A helix-borne tryptophan, ringed by side chains from the antibody's heavy-chain loops, marked the binding site on the target, a helix-turn-helix transcriptional regulator from Micromonospora. All structures and binding effects described here were predicted, and none was measured.

Target sequence: MTRSRAQDLNVCGVTAAIAVIDGKWKTALLWLLESGPRRPGELRRQLPGLTEKVLTQALREMEGDGLVHREAYEVLPLKTEYSLTTFGRELAEALAPLSDWGHRRLDKLAEARTAS

Starting antibody Fv: VH: EVQLVESGGGLVQPGGSLRLSCAASGFSLYYYVMHWVRQAPGKGLEWVASIVESFGWISYADSVKGRFTISADTSKNTAYLQMNSLRAEDTAVYYCARSLPGFETRKDAFDYWGQGTLVTVSS VL: DIQMTQSPSSLSASVGDRVTITCRASQSISSYLAWYQQKPGKAPKLLIYSASSLQSGVPSRFSGSRSGTDFTLTISSLQPEDFATYYCQQSLQTPLTFGQGTKVEIK

Predicted starting complex, target first:
Amino acid sequence: MTRSRAQDLNVCGVTAAIAVIDGKWKTALLWLLESGPRRPGELRRQLPGLTEKVLTQALREMEGDGLVHREAYEVLPLKTEYSLTTFGRELAEALAPLSDWGHRRLDKLAEARTAS
Amino acid sequence: EVQLVESGGGLVQPGGSLRLSCAASGFSLYYYVMHWVRQAPGKGLEWVASIVESFGWISYADSVKGRFTISADTSKNTAYLQMNSLRAEDTAVYYCARSLPGFETRKDAFDYWGQGTLVTVSS
Amino acid sequence: DIQMTQSPSSLSASVGDRVTITCRASQSISSYLAWYQQKPGKAPKLLIYSASSLQSGVPSRFSGSRSGTDFTLTISSLQPEDFATYYCQQSLQTPLTFGQGTKVEIK
Repeated sequence: MTRSRAQDLNVCGVTAAIAVIDGKWKTALLWLLESGPRRPGELRRQLPGLTEKVLTQALREMEGDGLVHREAYEVLPLKTEYSLTTFGRELAEALAPLSDWGHRRLDKLAEARTAS
Repeated sequence: EVQLVESGGGLVQPGGSLRLSCAASGFSLYYYVMHWVRQAPGKGLEWVASIVESFGWISYADSVKGRFTISADTSKNTAYLQMNSLRAEDTAVYYCARSLPGFETRKDAFDYWGQGTLVTVSS
Repeated sequence: DIQMTQSPSSLSASVGDRVTITCRASQSISSYLAWYQQKPGKAPKLLIYSASSLQSGVPSRFSGSRSGTDFTLTISSLQPEDFATYYCQQSLQTPLTFGQGTKVEIK
């Protein structure tokens, strides 16, 4: 049966990559964590629409996918930081050319609108 | 062609407020990092605040946290800086600028700048 | 916070001279470093991004280089229009920080 052509075009790697960044906030979190470790409060302050519950769930999922590492320090007050794993950093690197492609497309749409 | 045009500067007393505007054309600000950078007379450049609408990301310099609010209106393609509780040391030319929010090069250089708007805080 | 220490604070040179300006980061910033030119009364203009990449429309006499946390802007043959103040800027993380500037005066 030829029905598998769509699934032959289903590059399992691409589908898997999309699944680990699925959701409103995971791309933004990867972006913020690319430059170094962040505390949850810092992430929320820099992403004002992000609630503590949604952040906690997103980070838990990203940790489960092997993208982020959670470090808890036993100091007062208690301190938790998140950082990218090597695997998470590899994903961020893979997103760079896709981000570039997306920006080129949007620039073309903006040019078309200003020309009309 | 990419253009950034600031407006809203002027003379204001200490404790007062101003709202600066940065009208963007030739690109959608939604997908770029928009920045405010200020320069006090005869001094160097100081970053003030940044916003990415597409991520909902905002960051402020410590010197303005709690007093200034950066925002944007995608339908008007305009970024704003609401400045409250102004002080004499906030006197500066305020520039808006953009950069590309890409991975690996997340905070690329500021490739386009406006010409600036002067804010003077004086009794 | 990442401090950018720029030197010299000012210099004078003749047309045709090779001019070198340096900038040191207080910690590793990889190649996330930009150089700007600013003339009196004007907005800064981007010259170099990613430490060594020349911005479109910038004359090839400008170049940038990196050695660890030390960054260098070089003007290979100074021209009269290069009278300006030059700033480095780290673009790795907020707070984004600039060097204090180098004023280049032409004799």

Numbering was sequential along each chain. Binder residues are labelled VH or VL, and unlabelled residues belong to the target. Initially, VH Phe55, VH Trp57 and the CDR-H3 loop surrounded the tryptophan, Trp31, while CDR-H1 reached His103, Leu106 and Asp107. Each mutant was built on and compared with the incumbent, the best design so far.

The predicted effect of VH F103Y with VL L92T on binding was strongly negative. VH Phe103 had packed among Thr27, Leu30, Trp31, Glu34, Ala92, Leu95 and Ala96, and VL Leu92 against Ser35. The mutant could not be placed reliably. A hydroxyl may have suited that largely nonpolar pocket poorly, although the VL mutation could also have contributed.

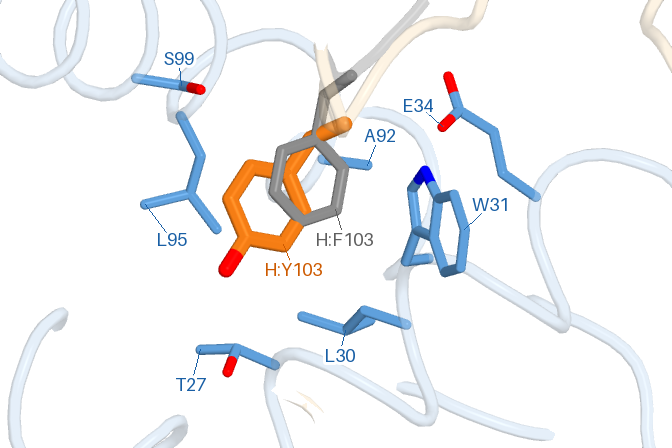
VH F103Y near Leu30, Trp31 and Leu95, with the old side chain gray, the new one orange and target residues blue. In every panel, a dashed line is a polar contact in that particular model; the text counts only contacts that most of the models share.

Following VH W57F and VH P101N, the complex showed severely impaired predicted binding. VH Trp57 had contacted Trp31, Leu32 and Leu47 and hydrogen-bonded to Gln46, while VH Pro101 lay against Trp31 and His103. No dependable structure emerged. Losing the proline may have loosened CDR-H3, but the mutations were not separated.

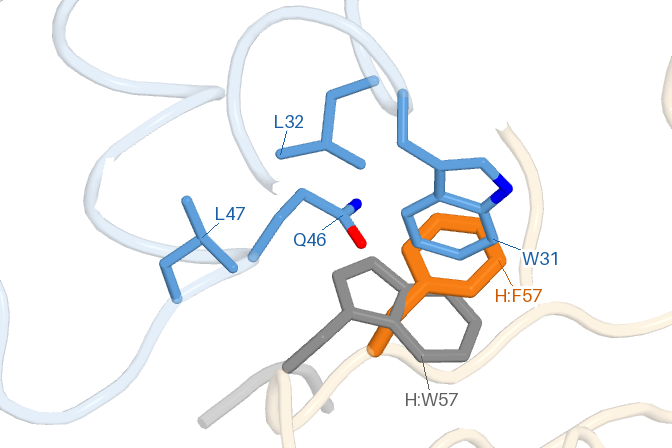
VH W57F beside Trp31, Leu32, Gln46 and Leu47.

The binder bearing VH W57Y and VH R106Y was predicted to engage the target about as tightly as the incumbent. Tyrosine kept the packing on Trp31, Leu32 and Gln46 but lost Leu47 and the hydrogen bond, while VH Ile58 picked up Pro48. VH position 106 made no lasting contact in either form. A smaller aromatic ring therefore seemed sufficient.

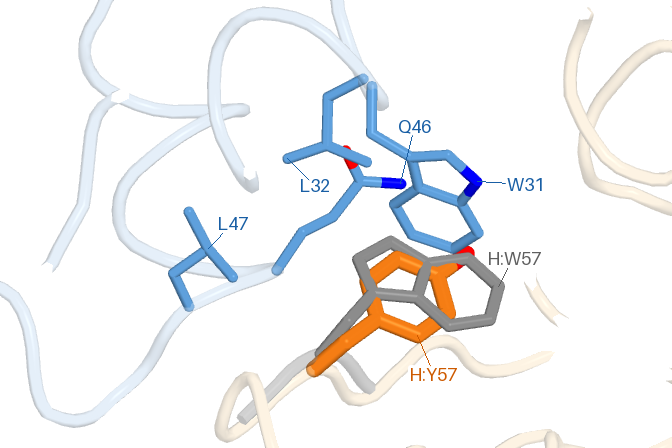
VH W57Y beside Trp31, Leu32, Gln46 and Leu47.

Carrying VH V33L and VH W57F, the binder was predicted to bind far better and became the incumbent. VH Leu33 rested on Trp31, which valine had only grazed. VH Phe57 retained Trp31, Leu32 and Gln46, and VL Thr94 took over hydrogen bonding to Gln46. Closer nonpolar enclosure of Trp31 plausibly helped, and the result cast suspicion on VH P101N in the earlier pairing.

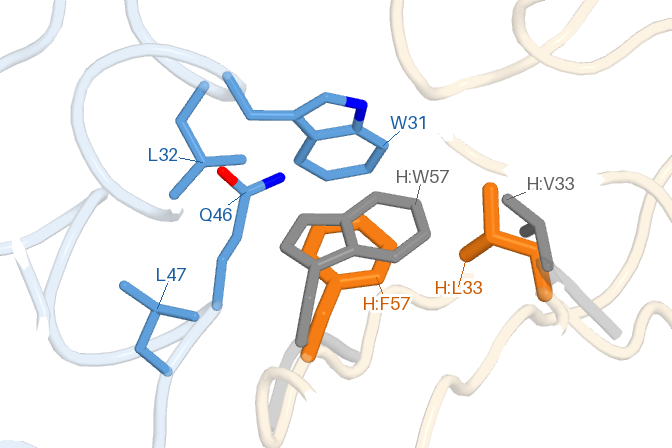
VH V33L and VH W57F around Trp31, Leu32 and Gln46.

The computed effect of VH F103I with VL Y32T was negative. Isoleucine held Ala92 and Leu95 but lost Leu30, Trp31 and Ala96, suggesting that it underfilled the pocket. The VL mutation removed only a marginal contact with Glu34.

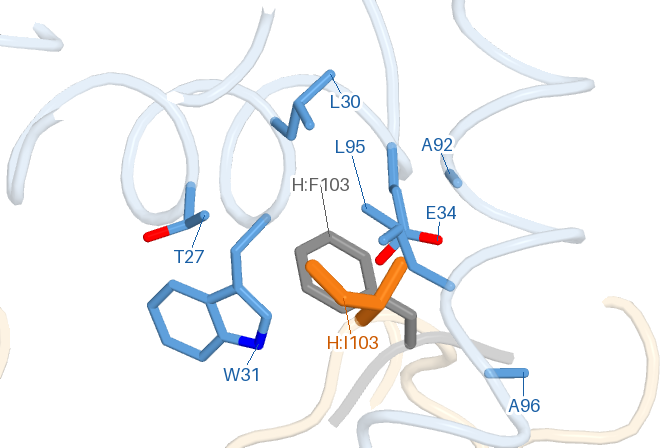
VH F103I among Leu30, Trp31, Ala92, Leu95 and Ala96.

After VH P101Y and VH T105D, modelled binding was impaired. VH Tyr101 stayed on Trp31 and added a backbone hydrogen bond to His103, VH Phe55 gained Leu47, and VH position 105 remained unengaged. These contacts did not explain the decline. Loss of proline's rigidity, or added negative charge facing an acidic surface, may have been responsible.

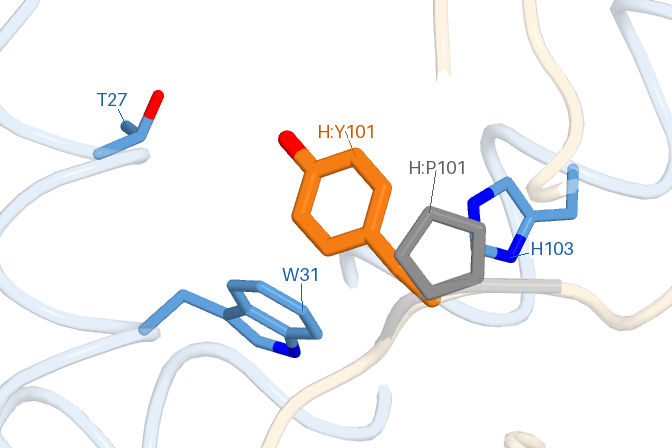
VH P101Y near Thr27, Trp31 and His103.

The mutant bearing VH G26M and VH F57V was expected to engage the target far less tightly. Valine touched Trp31, Leu32 and Leu47 but not Gln46, which exchanged its hydrogen bond with VL Thr94 for one with VH Ser59. VH Met26 reached Thr114, and VH Arg106 formed a salt bridge with Asp100. These gains apparently could not offset losing the ring, the flexible glycine, or both.

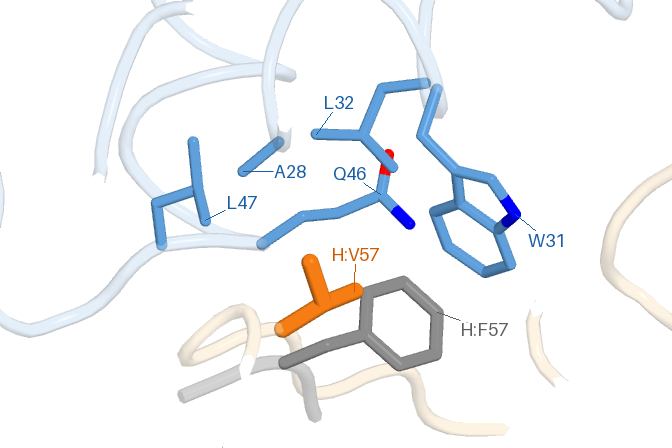
VH F57V beside Trp31, Leu32, Gln46 and Leu47.

With VH I58T and VH F103T, the binder was predicted to bind far worse. VH Ile58 had packed on Pro48 and formed a backbone hydrogen bond with Gln46, and VH Phe103 had filled its pocket. The mutant's position was uncertain, but small, polar threonines probably sacrificed nonpolar packing at both sites.

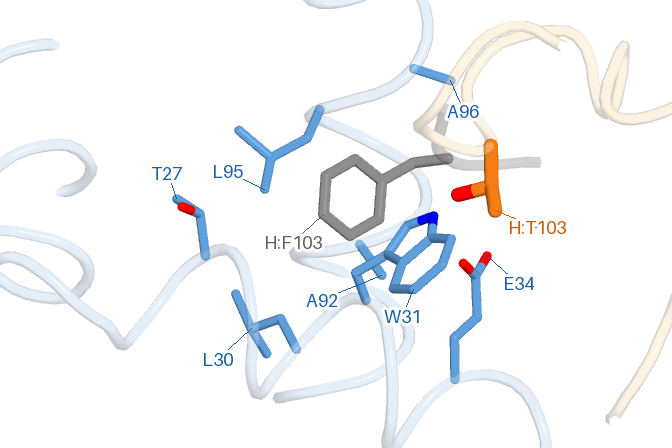
VH F103T near Leu30, Trp31 and Leu95, with the mutant superimposed on the earlier design's pose.

The predicted effect of VH F57W with VH A109S was negative. Tryptophan recovered Leu47 and its hydrogen bond to Gln46, while that of VL Thr94 disappeared. VH position 109 stayed off the target. The larger ring seemed to offer no advantage alongside VH Leu33, although an indirect effect of the serine remained possible.

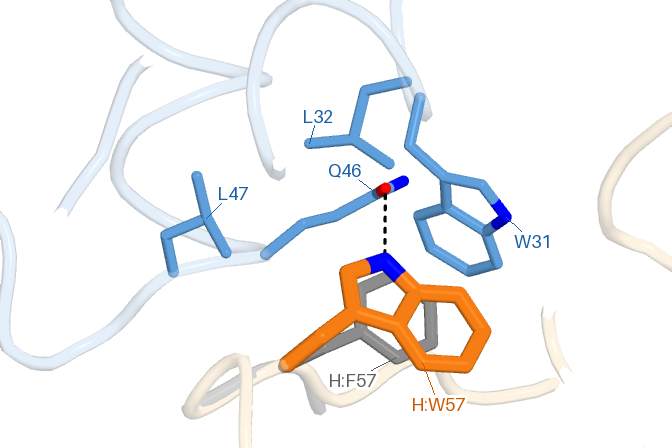
VH F57W beside Trp31, Leu32, Gln46 and Leu47.

Following VH V52L and VH E104R, the complex showed improved predicted binding, and both mutations were carried forward. VH Leu52 made a new contact with Trp31, and VH Pro101 settled against His103. VH Glu104 had placed a negative charge near Glu34; arginine kept the backbone hydrogen bond to that residue and formed a salt bridge with Glu93. Better packing and relief of repulsion were both plausible causes.

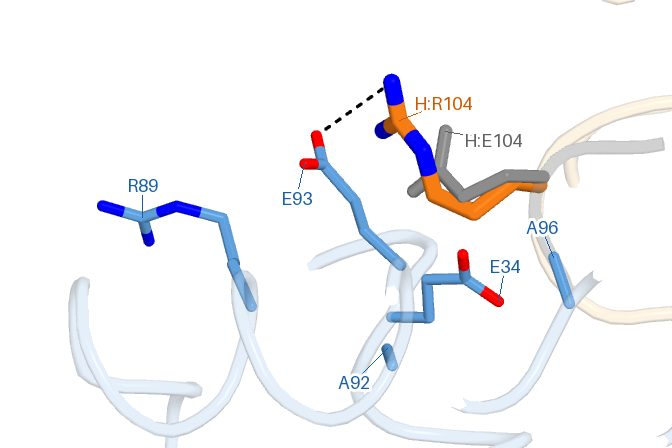
VH E104R near Glu34, Glu93 and Ala96.

The binder bearing VH F27Y and VH L100R was predicted to engage the target more tightly and replaced the incumbent. VH Arg100 preserved leucine's packing on His103 and added salt bridges to Asp100 and Asp107. VH Tyr27 made no lasting contact, whereas phenylalanine had brushed Ala110. Charge complementarity was thus the likelier, though not isolated, source of the gain.

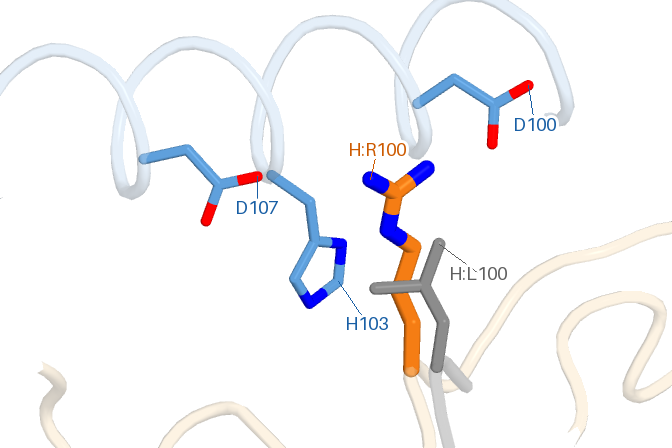
VH L100R beside Asp100, His103 and Asp107.

Carrying VH F57Y and VH R104G, the binder was predicted to bind much like the incumbent, which was retained. Tyrosine reproduced the phenylalanine's packing, and glycine kept the backbone hydrogen bond to Glu34. The Glu93 salt bridge, the VL Thr94 bond to Gln46 and the VH Phe103 contact with Glu34 all disappeared, so none appeared essential.

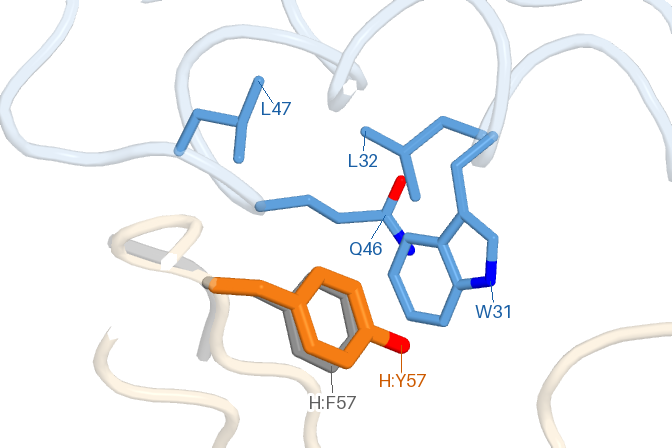
VH F57Y beside Trp31, Leu32, Gln46 and Leu47.

The computed effect of VH S28N with VH R104G was roughly neutral. VH position 28 remained unengaged. The Glu93 salt bridge and the VH Phe103 contact with Glu34 were again lost, while VH Lys107 hydrogen-bonded to the Trp31 backbone. This repeated tolerance of glycine suggested that any benefit of VH E104R had come mainly from removing the acid.

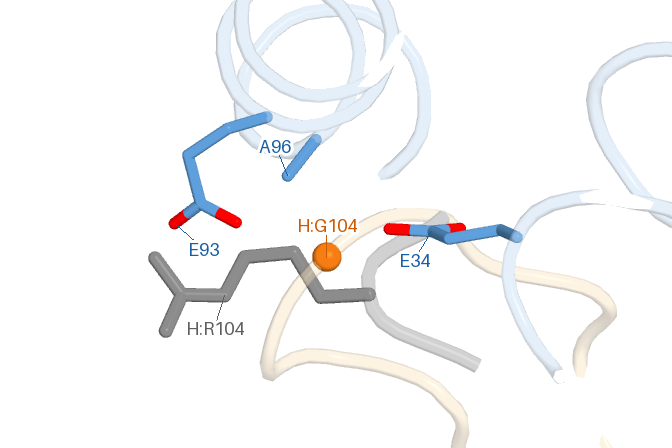
VH R104G near Glu34, Glu93 and Ala96.

Following VH F57L and VH R106L, predicted binding was greatly impaired. Like valine, VH Leu57 contacted Trp31, Leu32 and Leu47 but missed Gln46. VH position 106 had no stable partner before or after. The pattern implied a need for a flat aromatic ring at VH position 57, which hydrophobicity alone did not meet.

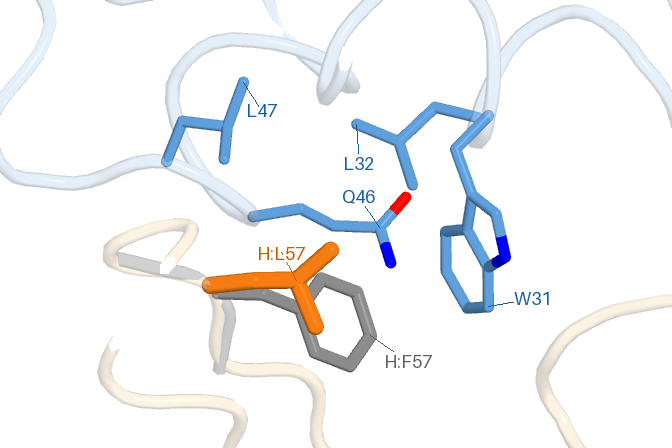
VH F57L beside Trp31, Leu32, Gln46 and Leu47.

The mutant bearing VH G56R and VH G102K was expected to engage the target less tightly. Both glycines had only skimmed the surface. VH Arg56 packed on Lys24 and Trp25, bringing positive charges together. VH Lys102 made a backbone hydrogen bond to Trp31, but Glu34 lost its packing with VH Phe103 and its hydrogen bond with VH Arg104. Repulsion and a disturbed CDR-H3 could each have contributed.

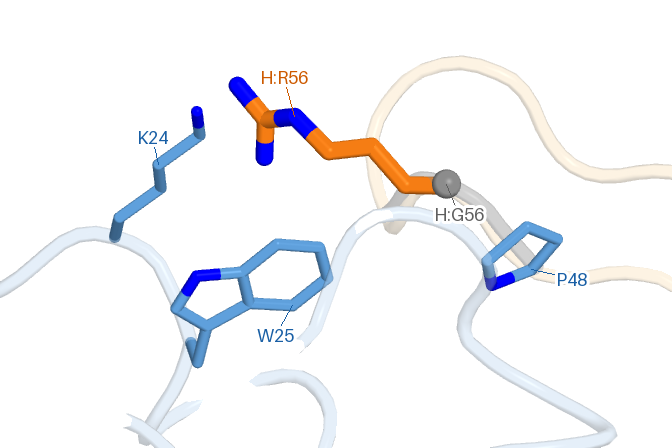
VH G56R near Lys24, Trp25 and Pro48.

With VH F55R and VH K107T, the binder was predicted to bind far worse. VH Arg55 kept Ala28 and Trp31 but lost Thr27, and VH Arg106 now approached the similarly charged Arg38. VH position 107 had no persistent contact in either design. A flexible, charged side chain was probably a poor substitute for a ring on this nonpolar patch.

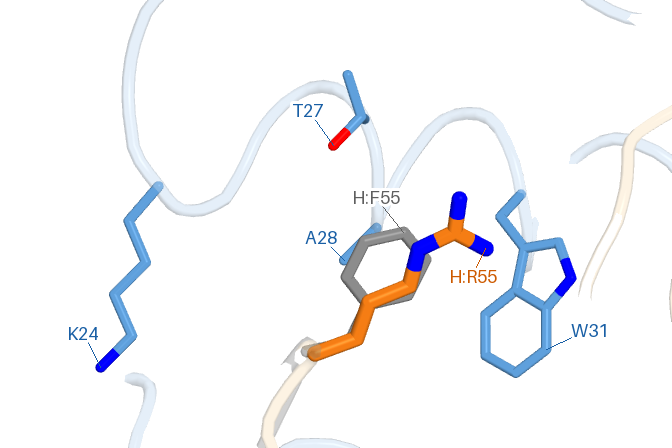
VH F55R near Thr27, Ala28 and Trp31.

The predicted effect of VH I58N with VH R100Q was negative. Asparagine preserved the backbone bond to Gln46 but lost Pro48. Glutamine stayed on His103 and hydrogen-bonded to Asp100 but could not form the salt bridges. Either loss may have outweighed the packing that VH Arg104 gained on Glu34.

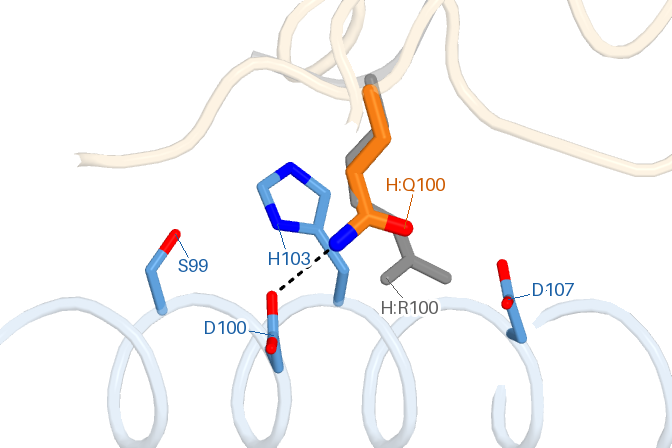
VH R100Q beside Asp100, His103 and Asp107.

The best design overall carried F27Y, V33L, V52L, W57F, L100R and E104R, all in VH. Its interface was modelled with confidence, and it was predicted to bind far better than the starting Fv.

Final sequence: VH: EVQLVESGGGLVQPGGSLRLSCAASGYSLYYYLMHWVRQAPGKGLEWVASILESFGFISYADSVKGRFTISADTSKNTAYLQMNSLRAEDTAVYYCARSRPGFRTRKDAFDYWGQGTLVTVSS VL: DIQMTQSPSSLSASVGDRVTITCRASQSISSYLAWYQQKPGKAPKLLIYSASSLQSGVPSRFSGSRSGTDFTLTISSLQPEDFATYYCQQSLQTPLTFGQGTKVEIK

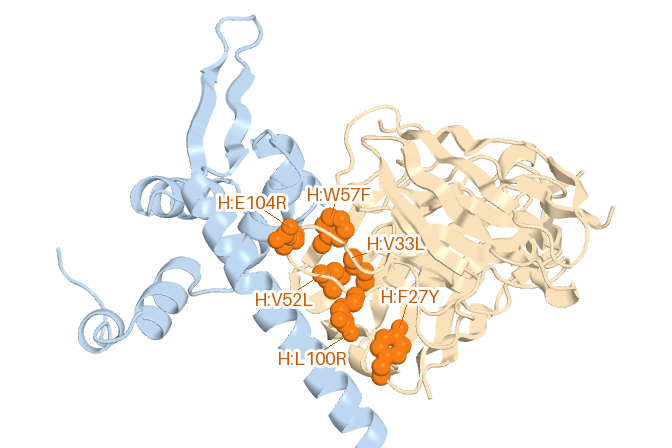
The final complex, with the target pale blue, the binder pale orange and side chains differing from the start as orange spheres.

Although mutations were tested only in pairs, the predictions favored a nonpolar enclosure of Trp31, formed by leucines at VH 33 and 52, phenylalanine at VH 55, proline at VH 101 and phenylalanine or tyrosine at VH 57. They favored phenylalanine at VH 103 in the pocket by Leu30 and Leu95, isoleucine at VH 58 against Pro48, arginine at VH 100 facing Asp100 and Asp107, and a non-acidic residue at VH 104. They disfavored aliphatic side chains at VH 57, smaller or more polar ones at VH 103, charge at VH 55, and long basic residues in place of the glycines at VH 56 and 102.